Fitting an antibody to an alpha-L-rhamnosidase C-terminal domain

The surface this antibody covers is a patch of beta strands and connecting loops, where exposed aromatic and aliphatic side chains lie beside backbone groups open to hydrogen bonding. It belongs to an alpha-L-rhamnosidase C-terminal domain-containing protein from Actinomycetes.

Target sequence: MLEGVLGVTVTGAGGSTVRIAPADAGLDHAVGTQWTERGQVGVDWTRTPHWVNTMVDVPVNVTATIALSVVPGSDYHLAGADVWYLGVQDGRALSRVGSGRSTSMAHQQH

Starting antibody Fv: VH: QVQLVESGGGVVKPGGSLRVSCVVSGFTFSNYRMHWVRQAPGKGLEWVSSITASGSTTNYAESVKGRFTISRDNAKNSLYLQMNSLRAEDTAVYYCARNHSRYYSDNGLDPWGQGTLVTVSS VL: QAVVTQPPSVSGAPGQRVIISCTGSGSNSELGYDIHWYQQLPGTAPKLLIYGNNKRPSGVPDRFSGSKSGTSASLAITGLQAEDEADYYCQSVTEDETVVFGGGTKLTVL

In silico complex, binder last:
Amino acid sequence: MLEGVLGVTVTGAGGSTVRIAPADAGLDHAVGTQWTERGQVGVDWTRTPHWVNTMVDVPVNVTATIALSVVPGSDYHLAGADVWYLGVQDGRALSRVGSGRSTSMAHQQH
Amino acid sequence: QVQLVESGGGVVKPGGSLRVSCVVSGFTFSNYRMHWVRQAPGKGLEWVSSITASGSTTNYAESVKGRFTISRDNAKNSLYLQMNSLRAEDTAVYYCARNHSRYYSDNGLDPWGQGTLVTVSS
Amino acid sequence: QAVVTQPPSVSGAPGQRVIISCTGSGSNSELGYDIHWYQQLPGTAPKLLIYGNNKRPSGVPDRFSGSKSGTSASLAITGLQAEDEADYYCQSVTEDETVVFGGGTKLTVL
Repeated sequence: MLEGVLGVTVTGAGGSTVRIAPADAGLDHAVGTQWTERGQVGVDWTRTPHWVNTMVDVPVNVTATIALSVVPGSDYHLAGADVWYLGVQDGRALSRVGSGRSTSMAHQQH
Repeated sequence: QVQLVESGGGVVKPGGSLRVSCVVSGFTFSNYRMHWVRQAPGKGLEWVSSITASGSTTNYAESVKGRFTISRDNAKNSLYLQMNSLRAEDTAVYYCARNHSRYYSDNGLDPWGQGTLVTVSS
Repeated sequence: QAVVTQPPSVSGAPGQRVIISCTGSGSNSELGYDIHWYQQLPGTAPKLLIYGNNKRPSGVPDRFSGSKSGTSASLAITGLQAEDEADYYCQSVTEDETVVFGGGTKLTVL
């Protein structure tokens, strides 16, 4: 199921919001799409020991919450349109992004 | 040395308009989300508005939505707040403040200017 | 609508430890987001004291510390000094890209 592999869960009525929390199931990367009532959500994530990079494509009229696993003390970098950082919960850095393509990265800075 | 300097405060009648400005130096202005925060005399801090680094997205407190407009000119290192249909409850010191981090990795505000006083009075 | 609540005042003697609480309620995210703290000395602009729940900007003494559990956060001040007498504000954010301040806490040094 794409929700388990890509970490995509529809959270809002009619597909208005989604959560994207890439699974930590021994994979180094995953790419795919998930259909929602409002269009395709695209996810492409890559993990190394030092960072996780997640690219998302969010359809029109959808808001996504990106939840990236972080190393304690790491800086969290966001790129793309209309990103809004929320904070860390349960070891994941949370941000909100609107429609369009966004790239999020968690990286430990020394 | 990082500086944020507000200006344009003054006395205005209810229903009037006023534009306050913030000129910045000592950092790359176009990398940072910016905010207006106000403080009525003897009261606490109230967030007013924000604008993304590029200017592409603006947000407003409900109390000012439809009356206030935030904008920026990255070439002039300047942030603006156009305030229309002013009310007595808009009387406050208006601070400009920068997001602490350019990477949007926290939404703490640092640094702040010293503020400019707007008084809405008959 | 998100609400962040602080006690209106706290006091302590020089050298003692005080704690200022910050509690989220209303529509402020069910689990709470990162909390930031500000010190405002009389007649001055606020100054960032703690960001990201527990991080200190350069120049802030380590006798100021922050912590967060669920929707509640605390600012601890140890070794209380007369110059710590000020107003203290906590701040969070919402999923709707707005910023919320607590009502402020006046710290009196006895």

Every structure here, and every gain, loss or tie, is a computational estimate rather than a measurement. Antibody residues are labelled heavy or light and numbered sequentially along each chain.

At the start, heavy Arg33, heavy Asn107, light Val93 and light Glu97 gather around target Trp84. Light CDR1 and CDR3 cover target Leu86, while heavy CDR3 reaches target His77 and Val83. Each trial builds on the best design so far, and its mutations carry forward only if it improves on that design.

1. Phenylalanine goes in place of light Glu95, in CDR3. The variant is predicted to perform better than the starting design. Glutamate rested against target Leu86; phenylalanine also reaches target Thr63 and Arg96, and its backbone hydrogen-bonds to that arginine. A ring probably covers this partly nonpolar patch better than a carboxylate can. The mutation stays.

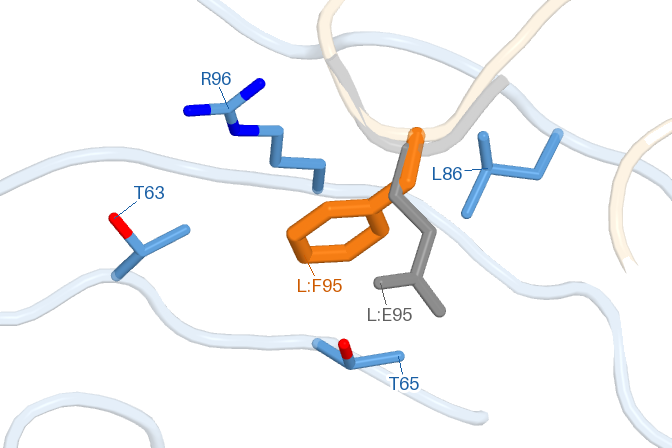
Phenylalanine (orange) in place of light Glu95 (gray), with target Thr63, Thr65, Leu86 and Arg96 in blue. In every panel, a dashed line is a polar contact in that particular model; the text goes by what most predictions agree on, which may be fewer bonds.

2. This trial puts methionine in place of heavy Asn107 and tryptophan in place of both light Thr94 and light Glu97. The variant is expected to bind far worse. All the original residues touch target Trp84, and the asparagine hydrogen-bonds to the backbone of target Tyr85. Crowding is plausible, but the variant cannot be placed reliably on the target.

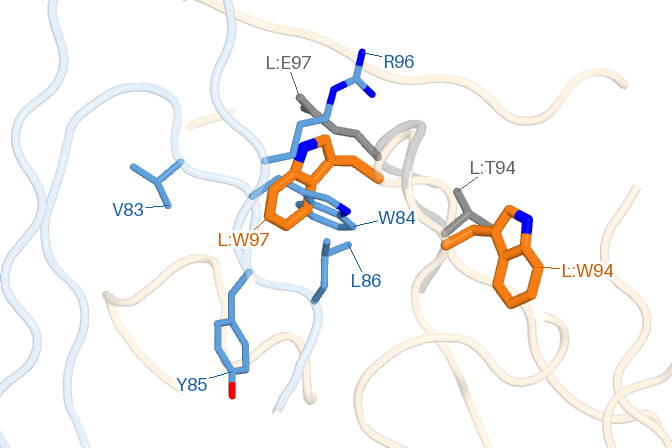
Tryptophans in place of light Thr94 and Glu97, overlaid on the earlier design's pose, with target Trp84, Leu86 and Arg96.

3. Proline in place of light Asp34, in CDR1, is predicted to weaken binding sharply. Aspartate pairs backbone to backbone with target Leu86 and hydrogen-bonds to the backbone of target Val88. Proline lies against the same strand without those bonds, and light Gly32 loses its bond to target Gln89. Lacking an amide hydrogen, proline probably cannot sustain the pairing.

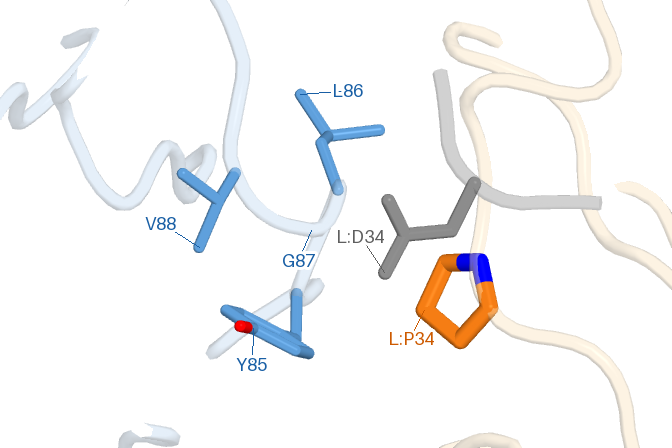
Proline in place of light Asp34, with target Tyr85 through Val88.

4. With serine in place of heavy Tyr103, tryptophan in place of light Tyr33 and serine in place of light framework Tyr51, predicted affinity decreases. Heavy Ser103 trades contact with target His77 for a backbone bond to Leu78. Light Trp33 keeps target Leu86 but shifts from Gln89 to Leu94, and light Ser51 gives up a glancing touch on target Asp75. Any of these could contribute.

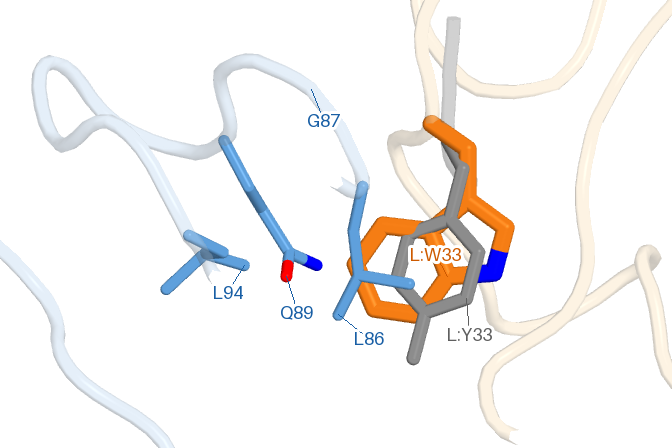
Tryptophan in place of light Tyr33, with target Leu86, Gln89 and Leu94.

5. Next come phenylalanine in place of heavy Tyr103, isoleucine in place of light Val93 and leucine in place of light Phe95. The modelled variant performs worse than the best design so far. The first two keep their partners, but leucine loses target Thr63 and the bond to Arg96. Light Asp96 also loses its salt bridge to that arginine, suggesting a looser fit for light CDR3.

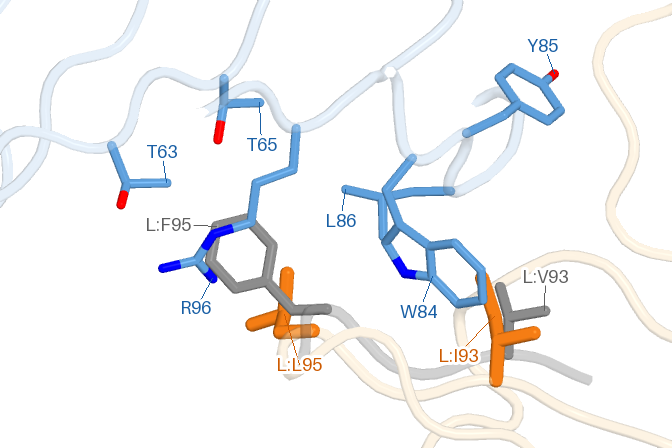
Leucine in place of light Phe95 and isoleucine in place of light Val93, with target Thr63, Trp84, Leu86 and Arg96.

6. A variant with threonine in place of heavy Ser105, phenylalanine in place of light Tyr33 and aspartate in place of light Val93 is predicted to bind far worse. Serine bonded to the backbone of target Tyr76, tyrosine covered target Leu86 and Gln89, and valine met target Trp84 and Leu86. Burying a charge there may be costly, though no dependable structure shows the new contacts.

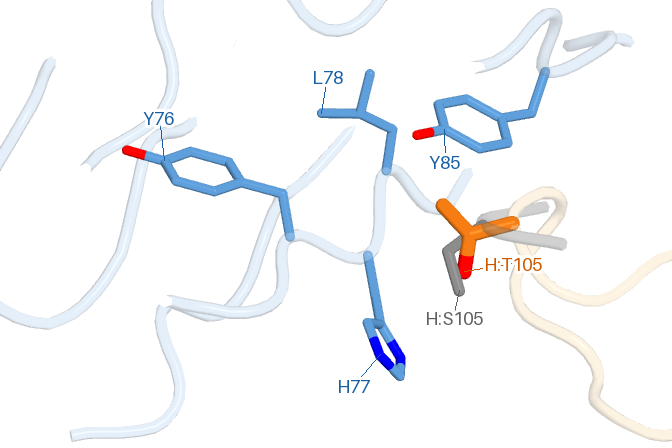
Threonine in place of heavy Ser105, with target Tyr76, His77, Leu78 and Tyr85.

7. Isoleucine in place of heavy Asn107, glutamate in place of light Phe95 and arginine in place of light Glu97 are together predicted to weaken binding. Isoleucine and arginine still touch target Trp84, but isoleucine cannot supply asparagine's bond to target Tyr85, and glutamate misses target Thr63 and Leu86. Either loss could matter.

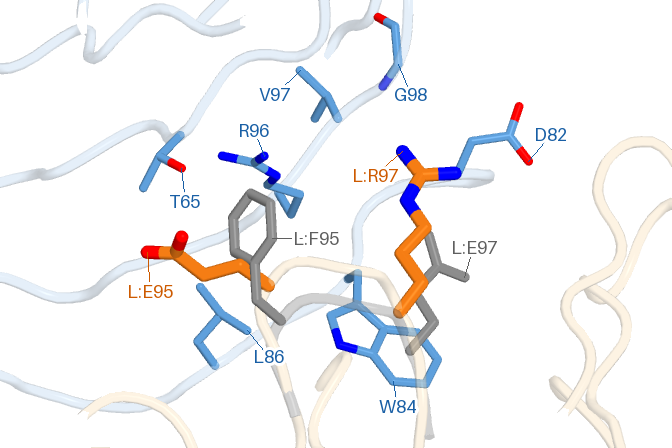
Glutamate in place of light Phe95 and arginine in place of light Glu97, with target Trp84, Leu86 and Arg96.

8. With leucine in place of heavy Tyr103 and tyrosine in place of light Phe95, computed affinity holds. Leucine maintains contact with target His77. Tyrosine keeps phenylalanine's contacts and adds a hydrogen bond to target Thr65, yet the pair brings no clear gain and is set aside.

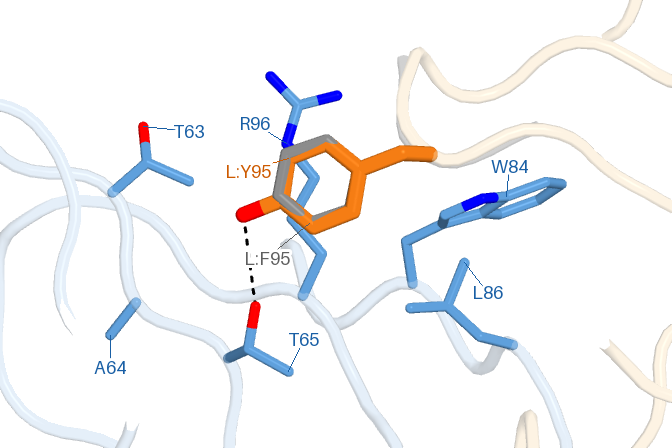
Tyrosine in place of light Phe95, with target Thr63, Thr65, Leu86 and Arg96.

9. Arginine in place of light Glu97, alone, is predicted to perform on par with the best design so far. Both side chains lean on target Trp84, though arginine brings its positive charge near target Arg96. This tolerance points to the other mutations as the trouble in trial 7. Glutamate stays.

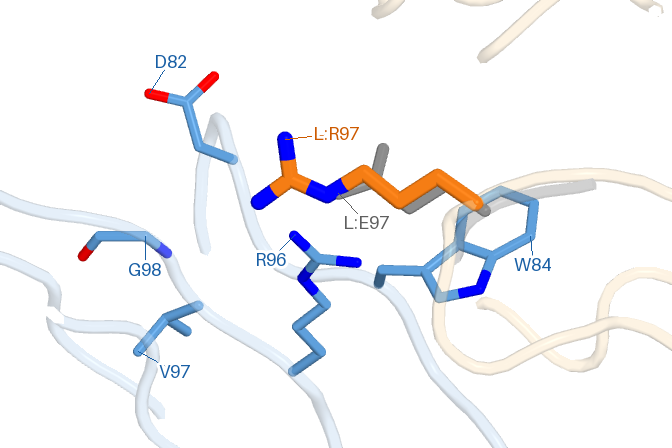
Arginine in place of light Glu97, with target Asp82, Trp84 and Arg96.

10. The variant with phenylalanine in place of heavy Tyr103 and methionine in place of light Phe95 is expected to bind worse. Heavy Phe103 only grazes target His77, where tyrosine sat firmly. Methionine keeps target Leu86 and the backbone bond to Arg96, but no longer lies against that arginine or Thr63. Thinner packing at either site may be responsible.

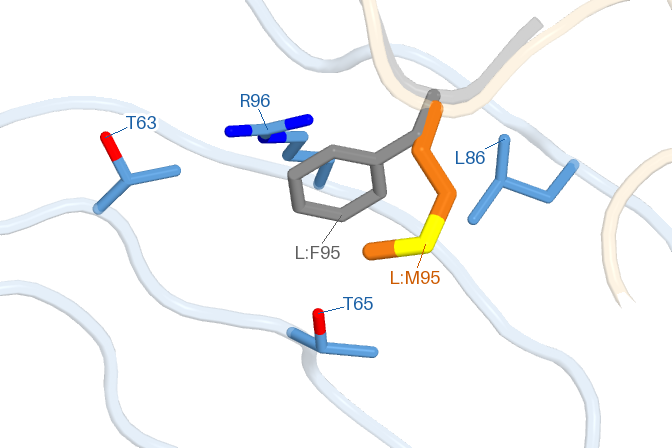
Methionine in place of light Phe95, with target Thr63, Leu86 and Arg96.

11. Isoleucine in place of heavy Tyr104, in CDR3, is predicted to leave binding about unchanged. Backbone pairing with target Leu78 and contact with Val83 survive, while other packing moves from target Gly80 to Leu78 and Ala79. The ring seems dispensable, but the mutation is not adopted here.

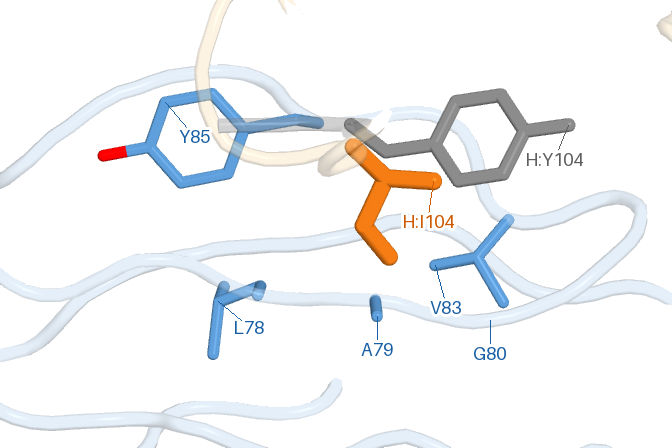
Isoleucine in place of heavy Tyr104, with target Leu78, Ala79, Gly80 and Val83.

12. With phenylalanine in place of heavy His100, asparagine in place of heavy Ser105 and arginine in place of light Glu97, predicted affinity increases. Asparagine keeps serine's bond to the backbone of target Tyr76, adds one to that of Leu78, and extends its packing to Leu78 and Tyr85. Its longer amide plausibly suits this strand, though its effect is not isolated. Heavy residue 100 has no lasting target contact before or after, and light Arg97 touches target Trp84 and Arg96. All three mutations carry forward.

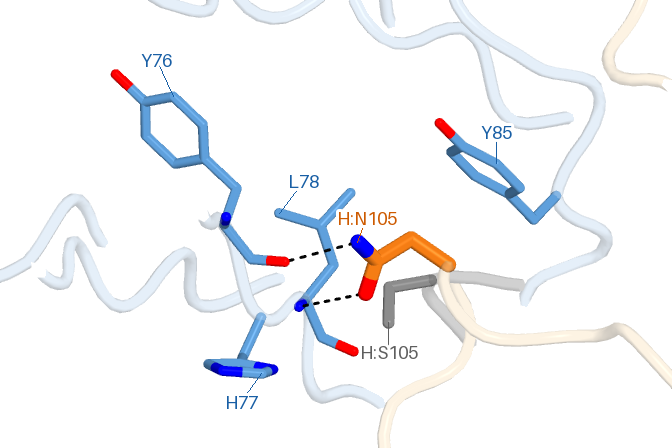
Asparagine in place of heavy Ser105, with target Tyr76, His77, Leu78 and Tyr85.

13. This trial combines phenylalanine in place of heavy Arg33, asparagine in place of heavy Tyr104 and tyrosine in place of light Asp34. The modelled variant performs far worse than the best design so far. The original residues bond to the target backbone at Val83, Leu78 and Leu86, respectively. Those anchors may be disturbed, but the new arrangement is too uncertain to tell.

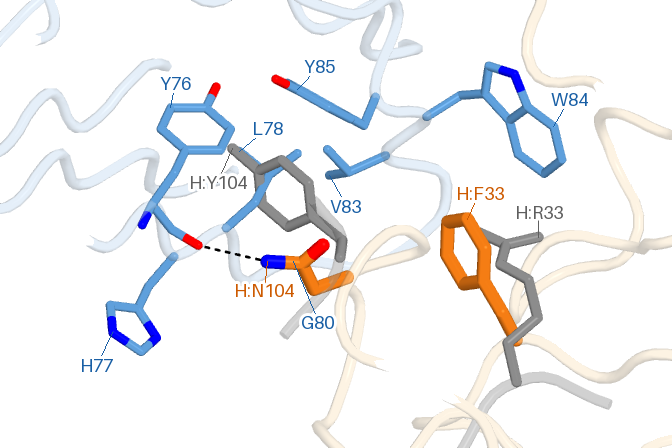
Asparagine in place of heavy Tyr104 and phenylalanine in place of heavy Arg33, with target Leu78, Val83 and Trp84.

14. With leucine in place of heavy Asn107, the antibody is expected to bind far worse. By now the asparagine only brushes target Tyr85, and the leucine variant yields no trustworthy complex, so contacts do not explain the drop. Perhaps the polar side chain helps shape heavy CDR3.

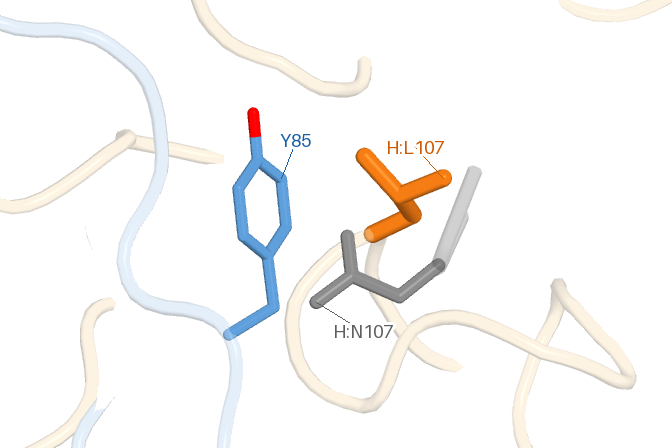
Leucine in place of heavy Asn107, with target Tyr85.

15. Lysine in place of heavy Tyr103 is predicted to weaken binding. Tyrosine spans target His77, Leu78 and Ala79, whereas lysine reaches only His77, and neighbouring heavy Tyr104 loses target Val83. A flexible, charged chain probably covers this strand less well.

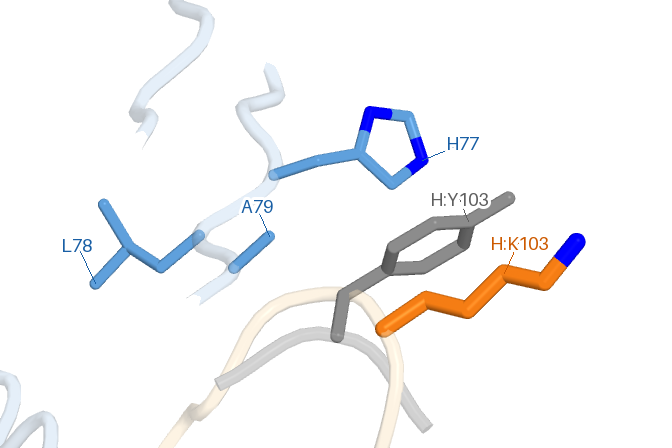
Lysine in place of heavy Tyr103, with target His77, Leu78 and Ala79.

16. With isoleucine in place of heavy Tyr104 and proline in place of light Val93, computed affinity increases. Isoleucine retains target Leu78 and Val83 but covers less than tyrosine did, and proline meets target Trp84 and Leu86 just as valine did. Light CDR1 even loses some hydrogen bonds, so contacts do not account for the gain. Isoleucine alone was neutral in an earlier design, hinting that proline helps, perhaps by stiffening light CDR3. Both mutations stay.

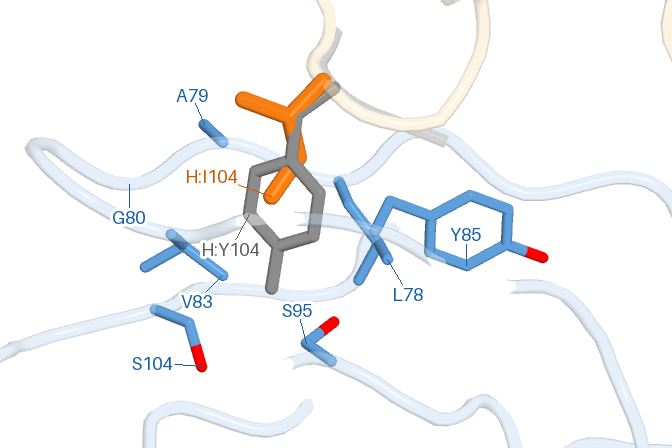
Isoleucine in place of heavy Tyr104, with target Leu78, Ala79, Val83 and Tyr85.

The best design overall comes from trial 16 and is predicted to bind far better than the start, with a confidently modelled interface. It carries heavy Phe100, Ile104 and Asn105, and light Pro93, Phe95 and Arg97.

Final sequence: VH: QVQLVESGGGVVKPGGSLRVSCVVSGFTFSNYRMHWVRQAPGKGLEWVSSITASGSTTNYAESVKGRFTISRDNAKNSLYLQMNSLRAEDTAVYYCARNFSRYINDNGLDPWGQGTLVTVSS VL: QAVVTQPPSVSGAPGQRVIISCTGSGSNSELGYDIHWYQQLPGTAPKLLIYGNNKRPSGVPDRFSGSKSGTSASLAITGLQAEDEADYYCQSPTFDRTVVFGGGTKLTVL

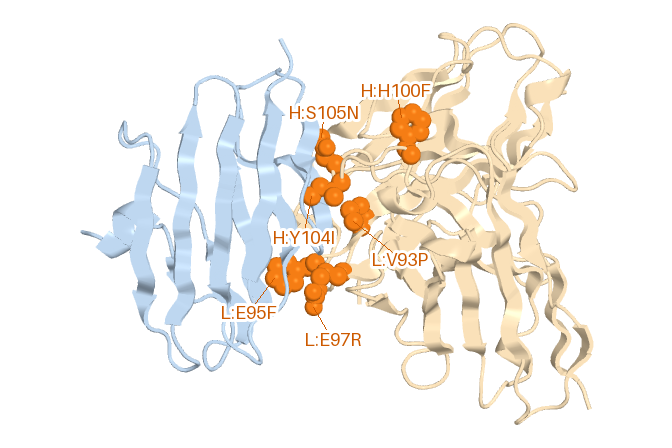
The final complex, with the target pale blue, the antibody pale orange and side chains that differ from the start as orange spheres.

What does this target want? The predictions favor nonpolar cover over target Trp84 and Leu86, with proline or valine at light 93, and an aromatic ring at light 95 near target Arg96. Light 97 accepts a long side chain of either charge.

They also favor hydrogen bonds to the target's backbone, from light Asp34 and heavy Arg33, Asn105 and Asn107. Heavy 104 pairs through its own backbone and accepts tyrosine or isoleucine, while tyrosine is the best-supported choice at heavy 103, against target His77.

The clearest things to avoid are proline at light 34, leucine at heavy 107 and lysine at heavy 103, each predicted to hurt on its own. Other nonpolar residues at heavy 107, aspartate at light 93 and extra tryptophans around target Trp84 also look unfavorable, though they appear only alongside other mutations.